Editing a nanobody against a bacterial DUF3127 domain

The target was a DUF3127 domain-containing protein from Bacteria, and the binder was a nanobody, a single antibody domain that makes contact mainly through three loops, CDR1 to CDR3. Structures and binding effects alike are a prediction model's plausible estimates; nothing here was measured in a laboratory. Residues are numbered sequentially along each chain, not by an antibody scheme.

Target sequence: MKILGRIAEIKGSQQVSDTFRKRSFVVEYAENPQFPEYISFELIQDRCELLDSFQPGQEVEVSFNLKGRKWVNPEGETKYFNSLQAWRIEVPNNNGEQMPAIESSTSANNSMNDEDDLPF

Starting binder sequence: QVQLQESGGGSVQAGGSLRLSCVASGSVSNIYFMDWYRQAPGKQRELVAGISKYLNPFYGDFVKGRFTISRDNAKNTVYLQMDSLKPEDTAVYYCAAIELRRGAGDRTYWGHGTQVTVSS

This is the structural model for those sequences.
Amino acid sequence: MKILGRIAEIKGSQQVSDTFRKRSFVVEYAENPQFPEYISFELIQDRCELLDSFQPGQEVEVSFNLKGRKWVNPEGETKYFNSLQAWRIEVPNNNGEQMPAIESSTSANNSMNDEDDLPF
Amino acid sequence: QVQLQESGGGSVQAGGSLRLSCVASGSVSNIYFMDWYRQAPGKQRELVAGISKYLNPFYGDFVKGRFTISRDNAKNTVYLQMDSLKPEDTAVYYCAAIELRRGAGDRTYWGHGTQVTVSS
Repeated sequence: MKILGRIAEIKGSQQVSDTFRKRSFVVEYAENPQFPEYISFELIQDRCELLDSFQPGQEVEVSFNLKGRKWVNPEGETKYFNSLQAWRIEVPNNNGEQMPAIESSTSANNSMNDEDDLPF
Repeated sequence: QVQLQESGGGSVQAGGSLRLSCVASGSVSNIYFMDWYRQAPGKQRELVAGISKYLNPFYGDFVKGRFTISRDNAKNTVYLQMDSLKPEDTAVYYCAAIELRRGAGDRTYWGHGTQVTVSS
């Protein structure tokens, strides 16, 4: 599944257990600009590092899977947990072209105004 | 700057095995992830498996333990061992190399793809 939106927030990596880490980020999704939706996504393990290439305010396409699990507590009650697991984050492109990617451009890094668009 | 060469595709009967290889050449020192994607006719491209430079794998949900990704950093090569193949695994399999760039969007290099065909 894939959506187009603007990064609203990037959270820090979270070590959940000795062998599991995750990183959440929020995308503003607005088919109607007057009624934006704020969608939380998770990256897991080394995929958390994909967010190092992005910053809040940046327009992105997010590829993800719907994740759900069932858990039965000790009292026999069934609980359901849903998440949106991202596996790819891309800069939207004008023509769907891949390599050699225009997104390798250094203009995002070189402007003095890039601080507002790109974290440093 | 990075060229990817896939090999190991072909035809196999259901229940069979194939091993895909992808060799990266050129400016390979900055490659963080090496991934396998697949695309069947009329379907969207999907992540099969990926592996970081620290050899930590990530698998798509449909893999269910049937596929194993590995990476040899000395040879800049990623492997996909595909076991218990099913007709629904029929697709073009693409190697991708991902270079992370802080605040600039990542850079992804794509191979040309290798056909995998699983007959029932």

The site centred on a target helix running from Asp46 to Ser53, flanked by strands carrying Trp87 and Arg88. In the starting model, the binder's CDR1 and CDR2 covered the Asp46 and Arg47 end of the helix, while CDR3 lay along Leu50 and Ser53. Each variant below was compared with the parent, meaning the best design up to that point.

1. Annotation for the binder: p.Gly105Trp is predicted to make it bind the target far worse. Gly105, in CDR3, had paired backbone to backbone with the target's Ser53. The model could not place Trp105 dependably. A likely reason is size: a large ring system replaced a residue with no side chain. The parent was unchanged.

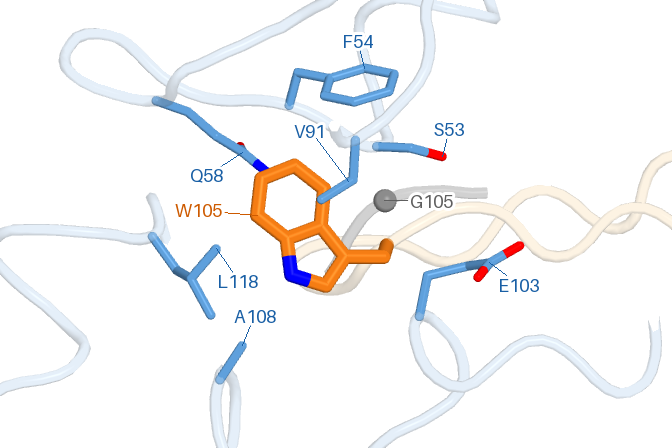
The p.Gly105Trp edit, laid onto the earlier design's pose, with the old side chain in gray, the new one in orange and target residues including Ser53, Phe54 and Gln58 in blue. These views use one predicted model apiece and draw its polar contacts as dashes; the text goes by what most predictions agree on, which may be fewer bonds.

2. The p.Tyr32Ser/p.Phe33Trp/p.Asp35Gln variant's predicted affinity probably sinks far below the parent's. In CDR1, Tyr32 had packed against the target's Glu49, Phe33 against Asp46, Arg47 and Leu50, and Asp35 had formed a salt bridge with Arg47. None of the replacements was placed reliably. Neutral glutamine could not have kept the salt bridge, which may have contributed, but the three edits were not separated. The parent stayed.

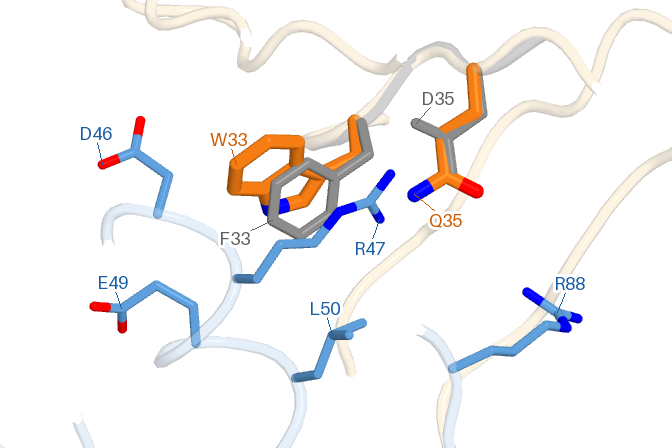
The p.Phe33Trp and p.Asp35Gln edits, laid onto the earlier design's pose, near target residues Asp46, Arg47, Glu49 and Leu50.

3. According to the structural model, p.Tyr32Asn increases binding to the target. Tyr32 had packed on the target's Glu49, whereas Asn32 only grazed it. The binder shifted, and its framework Tyr37 gained a hydrogen bond to the target's Arg88. The smaller side chain may have permitted that shift, though the contacts do not settle the matter. This variant became the new parent.

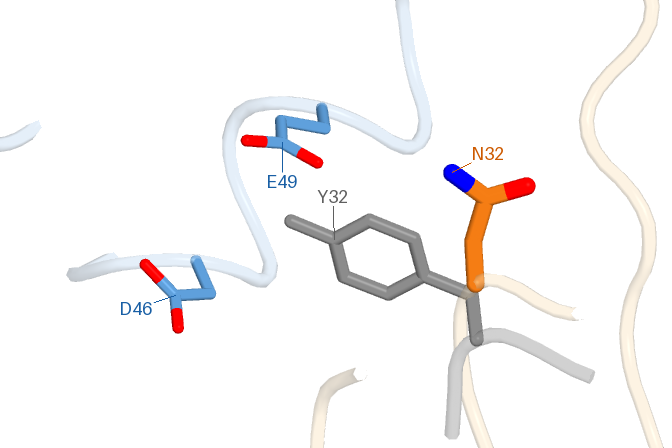
The p.Tyr32Asn edit near target residues Asp46 and Glu49.

4. Given p.Asp35Trp/p.Arg102Tyr/p.Ala104Leu, the variant is expected to fall far short of the parent in binding the target. Asp35 had held the target's Arg47 through a salt bridge, while Arg102 and Ala104, in CDR3, had made only light contact around Ser53. All three new side chains were placed without confidence. Tryptophan carries no charge to offer Arg47, a plausible part of the cause, but the edits came together. The parent remained.

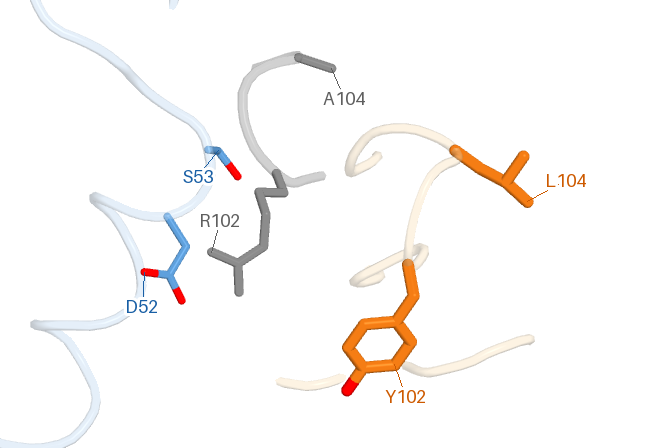
The p.Arg102Tyr and p.Ala104Leu edits, laid onto the earlier design's pose, near target residues Asp52 and Ser53.

5. It is binding to the target that is assessed for the p.Arg107Lys variant; the variant is predicted to bind about as strongly as the parent. Arg107, in CDR3, had no lasting contact, and Lys107 merely brushed the target's Gly96 and Glu97. After a shift in pose, the binder's Arg45 formed a salt bridge with Glu90 but also sat near like-charged Lys2. The edit preserved the positive charge, which may be why little changed. It was not carried forward.

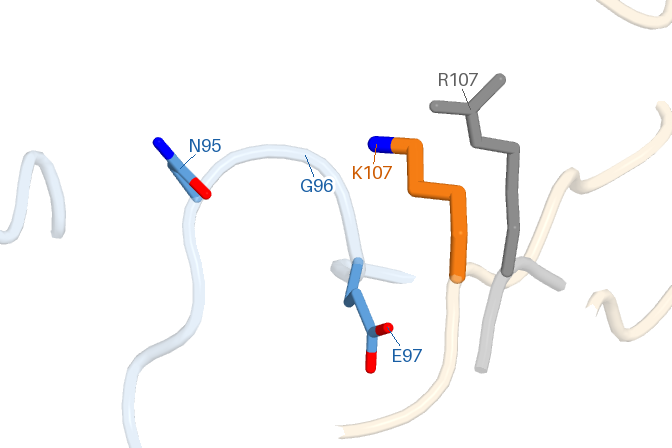
The p.Arg107Lys edit near target residues Asn95, Gly96 and Glu97.

6. It seems that the p.Ser52Asp variant would bind the target much less strongly than the parent. Ser52, in CDR2, had packed against the target's Asp46 and hydrogen-bonded to it. Asp52 had no trustworthy placement. The edit set one negative charge facing another, so repulsion is the likely explanation. The parent was retained.

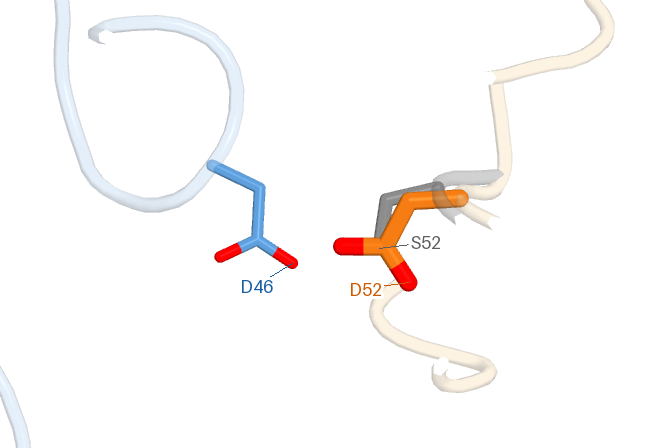
The p.Ser52Asp edit, laid onto the earlier design's pose, near target residue Asp46.

7. Annotation for the binder: p.Arg101Leu/p.Gly103Pro is predicted to make it bind the target worse. Both residues sit in CDR3 and had used their backbones, Arg101 to hydrogen-bond with the target's Ser53 and Gly103 to pair with the backbone of Asp52. Neither new residue was positioned with confidence. Proline is much stiffer than glycine, which may have disturbed the loop, but the edits' shares are unknown. The parent held.

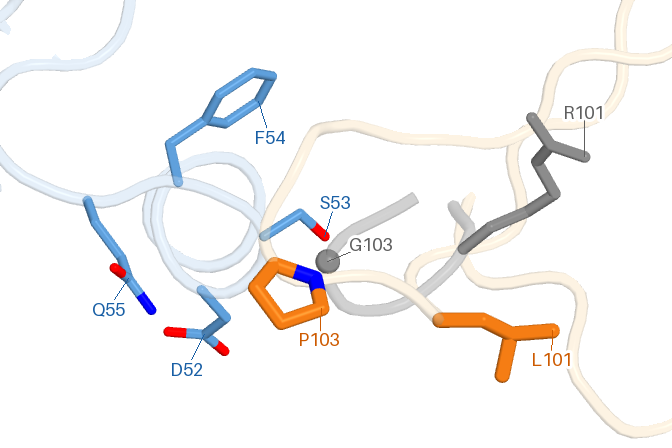
The p.Gly103Pro and p.Arg101Leu edits near target residues Asp52, Ser53, Phe54 and Gln55.

8. The p.Ser52Gln/p.Asn56Tyr variant's predicted affinity probably sinks far below the parent's. Ser52 and Asn56, both in CDR2, had each hydrogen-bonded to the target's Asp46. The model gave no reliable position for either replacement. Both new side chains are larger, so crowding around Asp46 is a reasonable guess, although the pair was not split. The parent was kept.

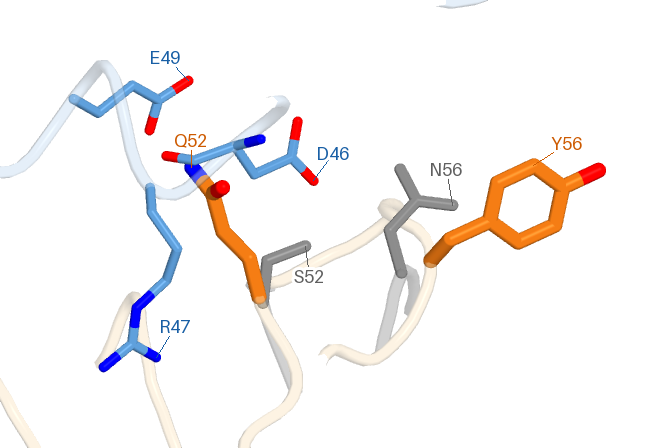
The p.Asn56Tyr and p.Ser52Gln edits, laid onto the earlier design's pose, near target residues Asp46, Arg47 and Glu49.

9. According to the structural model, p.Phe33Tyr greatly decreases binding to the target. Phe33 had packed against the target's Asp46, Arg47 and Leu50; Tyr33 could not be placed dependably. The edit kept the aromatic ring and added only a hydroxyl, so that extra polar group probably fitted poorly here. The parent did not change.

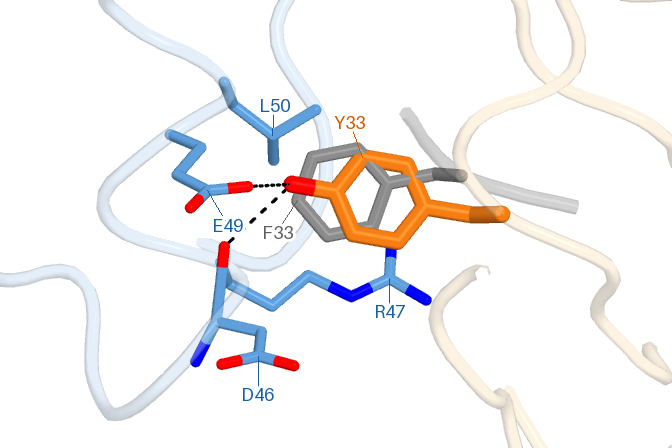
The p.Phe33Tyr edit near target residues Asp46, Arg47, Glu49 and Leu50.

10. Given p.Gly105Asn, the variant is expected to fall far short of the parent in binding the target. Gly105 had paired with the backbone of the target's Ser53, and Asn105 had no dependable placement. Asparagine is far smaller than the tryptophan tried earlier, which suggests that there was little room for any side chain. The parent stood.

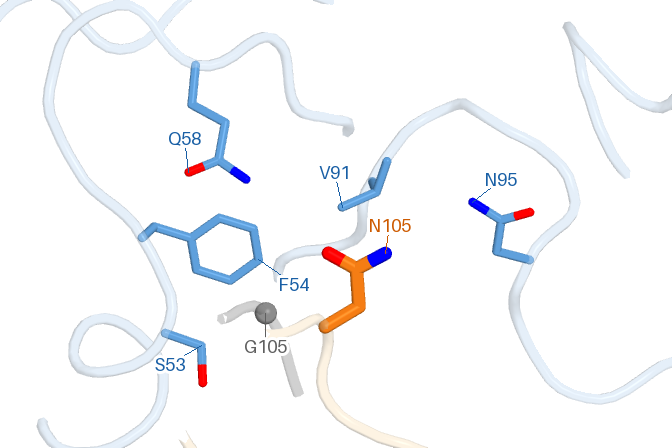
The p.Gly105Asn edit near target residues Ser53, Phe54, Gln58, Val91 and Asn95.

11. It is binding to the target that is assessed for the p.Tyr54Arg/p.Asp106Pro variant; the variant is predicted to bind more strongly than the parent. In CDR2, Tyr54 had only grazed the target's Asp46 and Glu49, whereas Arg54 formed salt bridges with both, despite lying near like-charged Arg21. In CDR3, Asp106 gave up a salt bridge with Arg88, and Pro106 packed on Ser53 and Phe54 instead. The pose shifted, and Asn56 lost its hydrogen bond to Asp46. Arginine's charge suits this acidic patch, a likely benefit, but the edits were not tested apart. Both were carried forward.

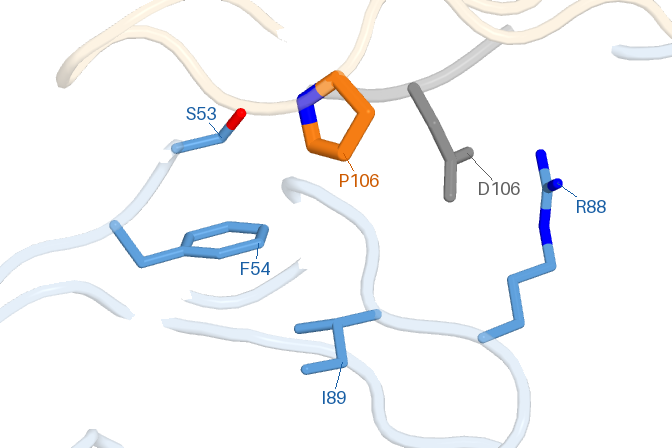
The p.Asp106Pro edit near target residues Ser53, Phe54, Arg88 and Ile89.

12. It seems that the p.Ser52Asn/p.Gly105Glu variant would bind the target much less strongly than the parent. Ser52 had packed on and hydrogen-bonded to the target's Asp46, while Gly105 had paired with Ser53 through its backbone. Both replacements lacked a reliable position. Glutamate again put a side chain where glycine had none, a probable contributor, though not an isolated one. The parent continued.

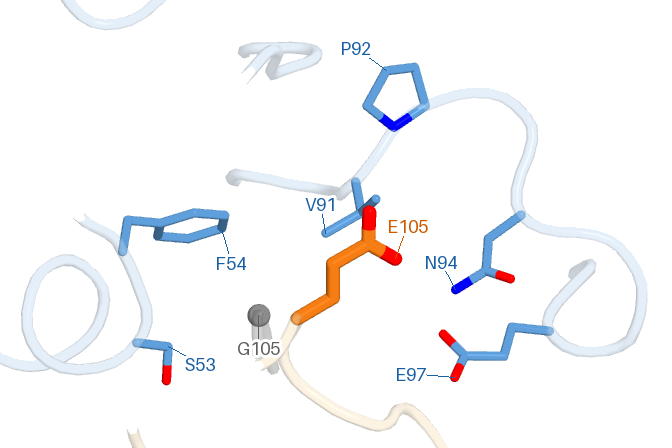
The p.Gly105Glu edit, laid onto the earlier design's pose, near target residues including Ser53, Phe54, Val91 and Glu97.

13. Annotation for the binder: p.Phe58Arg is predicted to make it bind the target far worse. Phe58, in CDR2, had packed against the target's Ile44, Arg47, Gln85 and Trp87. Arg58 still touched Arg47 and hydrogen-bonded to the backbone of Trp87, but the broader packing was gone. The pose also shifted, costing Arg45 its salt bridge with Glu90. Placing a positive charge beside Arg47 was probably unfavourable. The parent was unchanged.

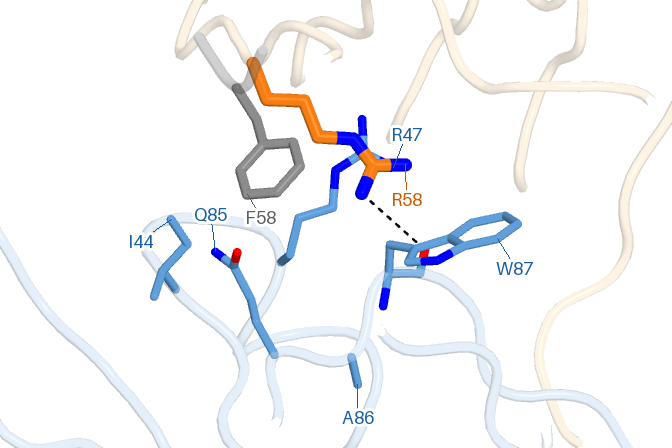
The p.Phe58Arg edit near target residues Ile44, Arg47, Gln85, Ala86 and Trp87.

14. The p.Phe33Pro/p.Gly103Asn variant's predicted affinity probably sinks below the parent's. Pro33 only skimmed the target's Arg47 and Leu50, where Phe33 had packed firmly. Gly103 had made backbone hydrogen bonds to Ser53 and Gln58, which Asn103 replaced with light touches. Asn32 gained a hydrogen bond to Glu49 as the pose shifted. Loss of the aromatic ring may have mattered, but the two edits cannot be told apart. The parent stayed.

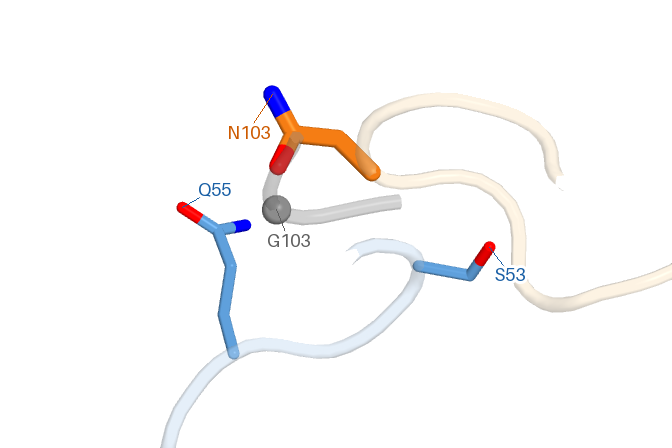
The p.Gly103Asn edit near target residues Ser53 and Gln55.

15. According to the structural model, p.Arg102Lys/p.Arg107Leu leaves binding to the target essentially unaffected. Lys102 brushed the target's Asp52 and Ser53 much as Arg102 had. Arg107 had packed on Glu97, while Leu107 had no steady contact. Arg45 also lost its salt bridge with Glu90. The altered contacts were probably peripheral, since their loss made little difference. Neither edit was kept.

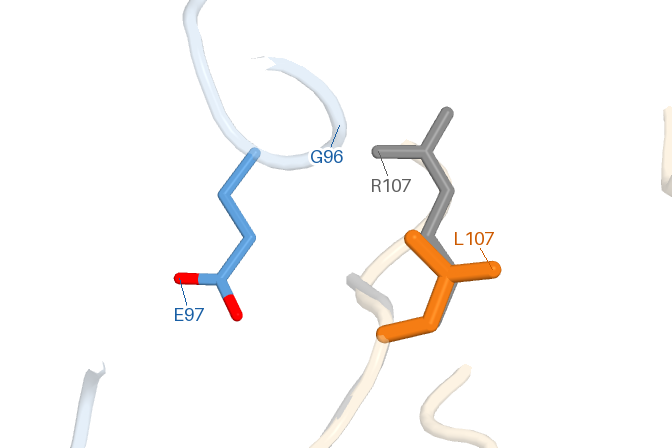
The p.Arg107Leu edit near target residues Gly96 and Glu97.

16. Given p.Pro106Tyr/p.Arg107Lys/p.Thr108Glu, the variant is expected to surpass the parent in binding the target. All three edits lie in CDR3. Tyr106 kept the packing on the target's Ser53 and Phe54, extended it to Leu50 and Ile89, and hydrogen-bonded to the backbone of Ile89. Glu108 replaced threonine's hydrogen bond to Arg88 with a salt bridge, while Lys107 had no steady contact. The pose shifted, and Tyr37 lost its hydrogen bond to Arg88. The broader aromatic packing and opposite charge plausibly helped, in unknown proportions. This variant became the parent.

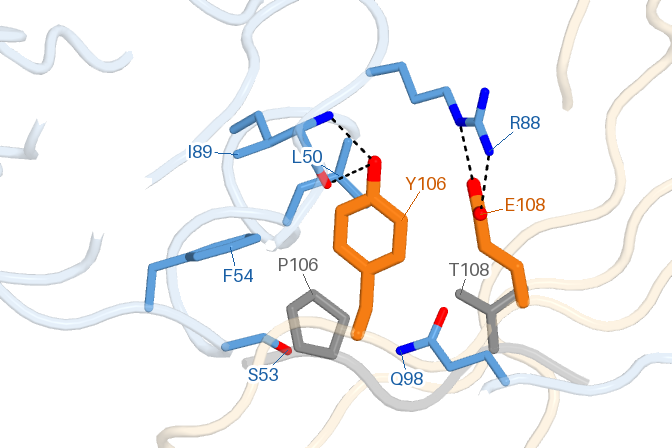
The p.Pro106Tyr and p.Thr108Glu edits near target residues including Leu50, Ser53, Phe54, Arg88 and Ile89.

17. It is binding to the target that is assessed for the p.Ser52Met/p.Arg101Tyr/p.Tyr106Gly variant; the variant is predicted to bind far less strongly than the parent. Ser52 had bonded to the target's Asp46, Arg101 had used its backbone to reach Ser53, and Tyr106 had packed across Leu50, Ser53, Phe54 and Ile89. No replacement was placed with confidence. Glycine has no side chain to supply Tyr106's packing, one probable loss among three untested separately. The parent remained.

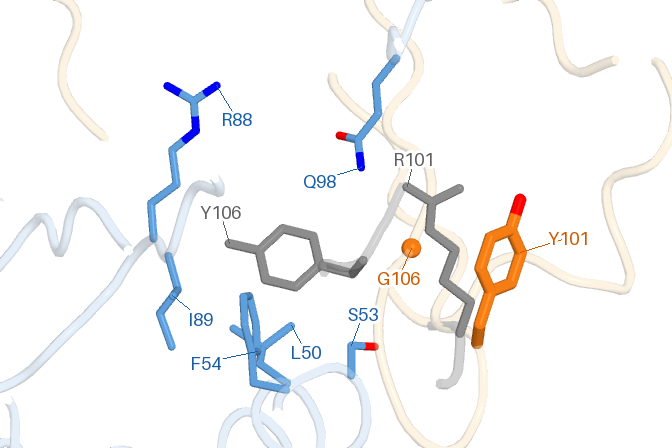
The p.Tyr106Gly and p.Arg101Tyr edits, laid onto the earlier design's pose, near target residues including Leu50, Ser53, Phe54, Arg88 and Ile89.

18. It seems that the p.Phe33Glu/p.Arg101His/p.Glu108Tyr variant would bind the target much less strongly than the parent. Phe33 had packed on the target's Asp46, Arg47 and Leu50, Arg101 had hydrogen-bonded to Ser53 through its backbone, and Glu108 had formed a salt bridge with Arg88. All three new residues lacked dependable positions. Tyrosine could not preserve the charge pairing with Arg88, a likely but unisolated cost. The parent stood.

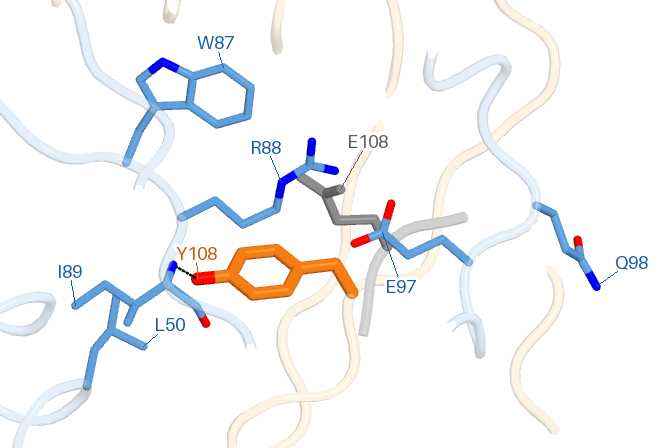
The p.Glu108Tyr edit near target residues including Leu50, Trp87, Arg88, Ile89 and Glu97.

The best design overall was therefore the parent from variant 16, carrying p.Tyr32Asn/p.Tyr54Arg/p.Asp106Tyr/p.Arg107Lys/p.Thr108Glu relative to the start. It was predicted to bind far better than the starting binder.

Final binder sequence: QVQLQESGGGSVQAGGSLRLSCVASGSVSNINFMDWYRQAPGKQRELVAGISKRLNPFYGDFVKGRFTISRDNAKNTVYLQMDSLKPEDTAVYYCAAIELRRGAGYKEYWGHGTQVTVSS

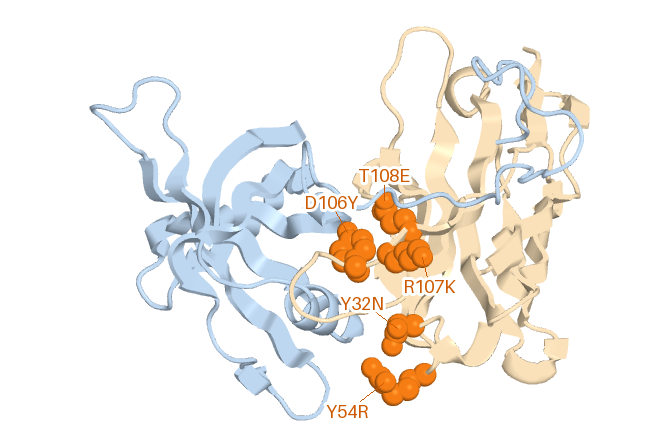
The whole final complex, with the target in pale blue, the binder in pale orange and the side chains that differ from the start as orange spheres.

What this target wants from a binder

The predictions favor matching charges along the helix and its neighbouring strands. Arg54 suits the target's acidic Asp46 and Glu49, Asp35 pairs with Arg47, and Glu108 pairs with Arg88. The support is indirect, because none of these positions was changed alone.

Position 33 appears to need phenylalanine: even the single change to tyrosine was predicted to be very costly. Position 58 also favors an aromatic side chain over arginine beside Arg47. At position 106, tyrosine's wide packing looks useful, though it arrived with other edits.

Small residues matter as well. Gly105 should probably stay, since asparagine and tryptophan each failed alone in the model. Ser52 looks similarly restricted: aspartate alone was predicted to be very harmful, and every combination that replaced this serine also fell far behind. Changes at Gly103 and Arg101, whose backbones meet the helix's end, came only within weaker combinations, so caution there is sensible but unproven.

Position 32 tolerated a smaller polar residue, with a predicted gain. Position 107 seems permissive, as lysine alone changed little. The predictions therefore favor keeping the aromatic and small contact residues, placing charges opposite their partners, and avoiding bulk at Gly105 or a negative charge facing Asp46.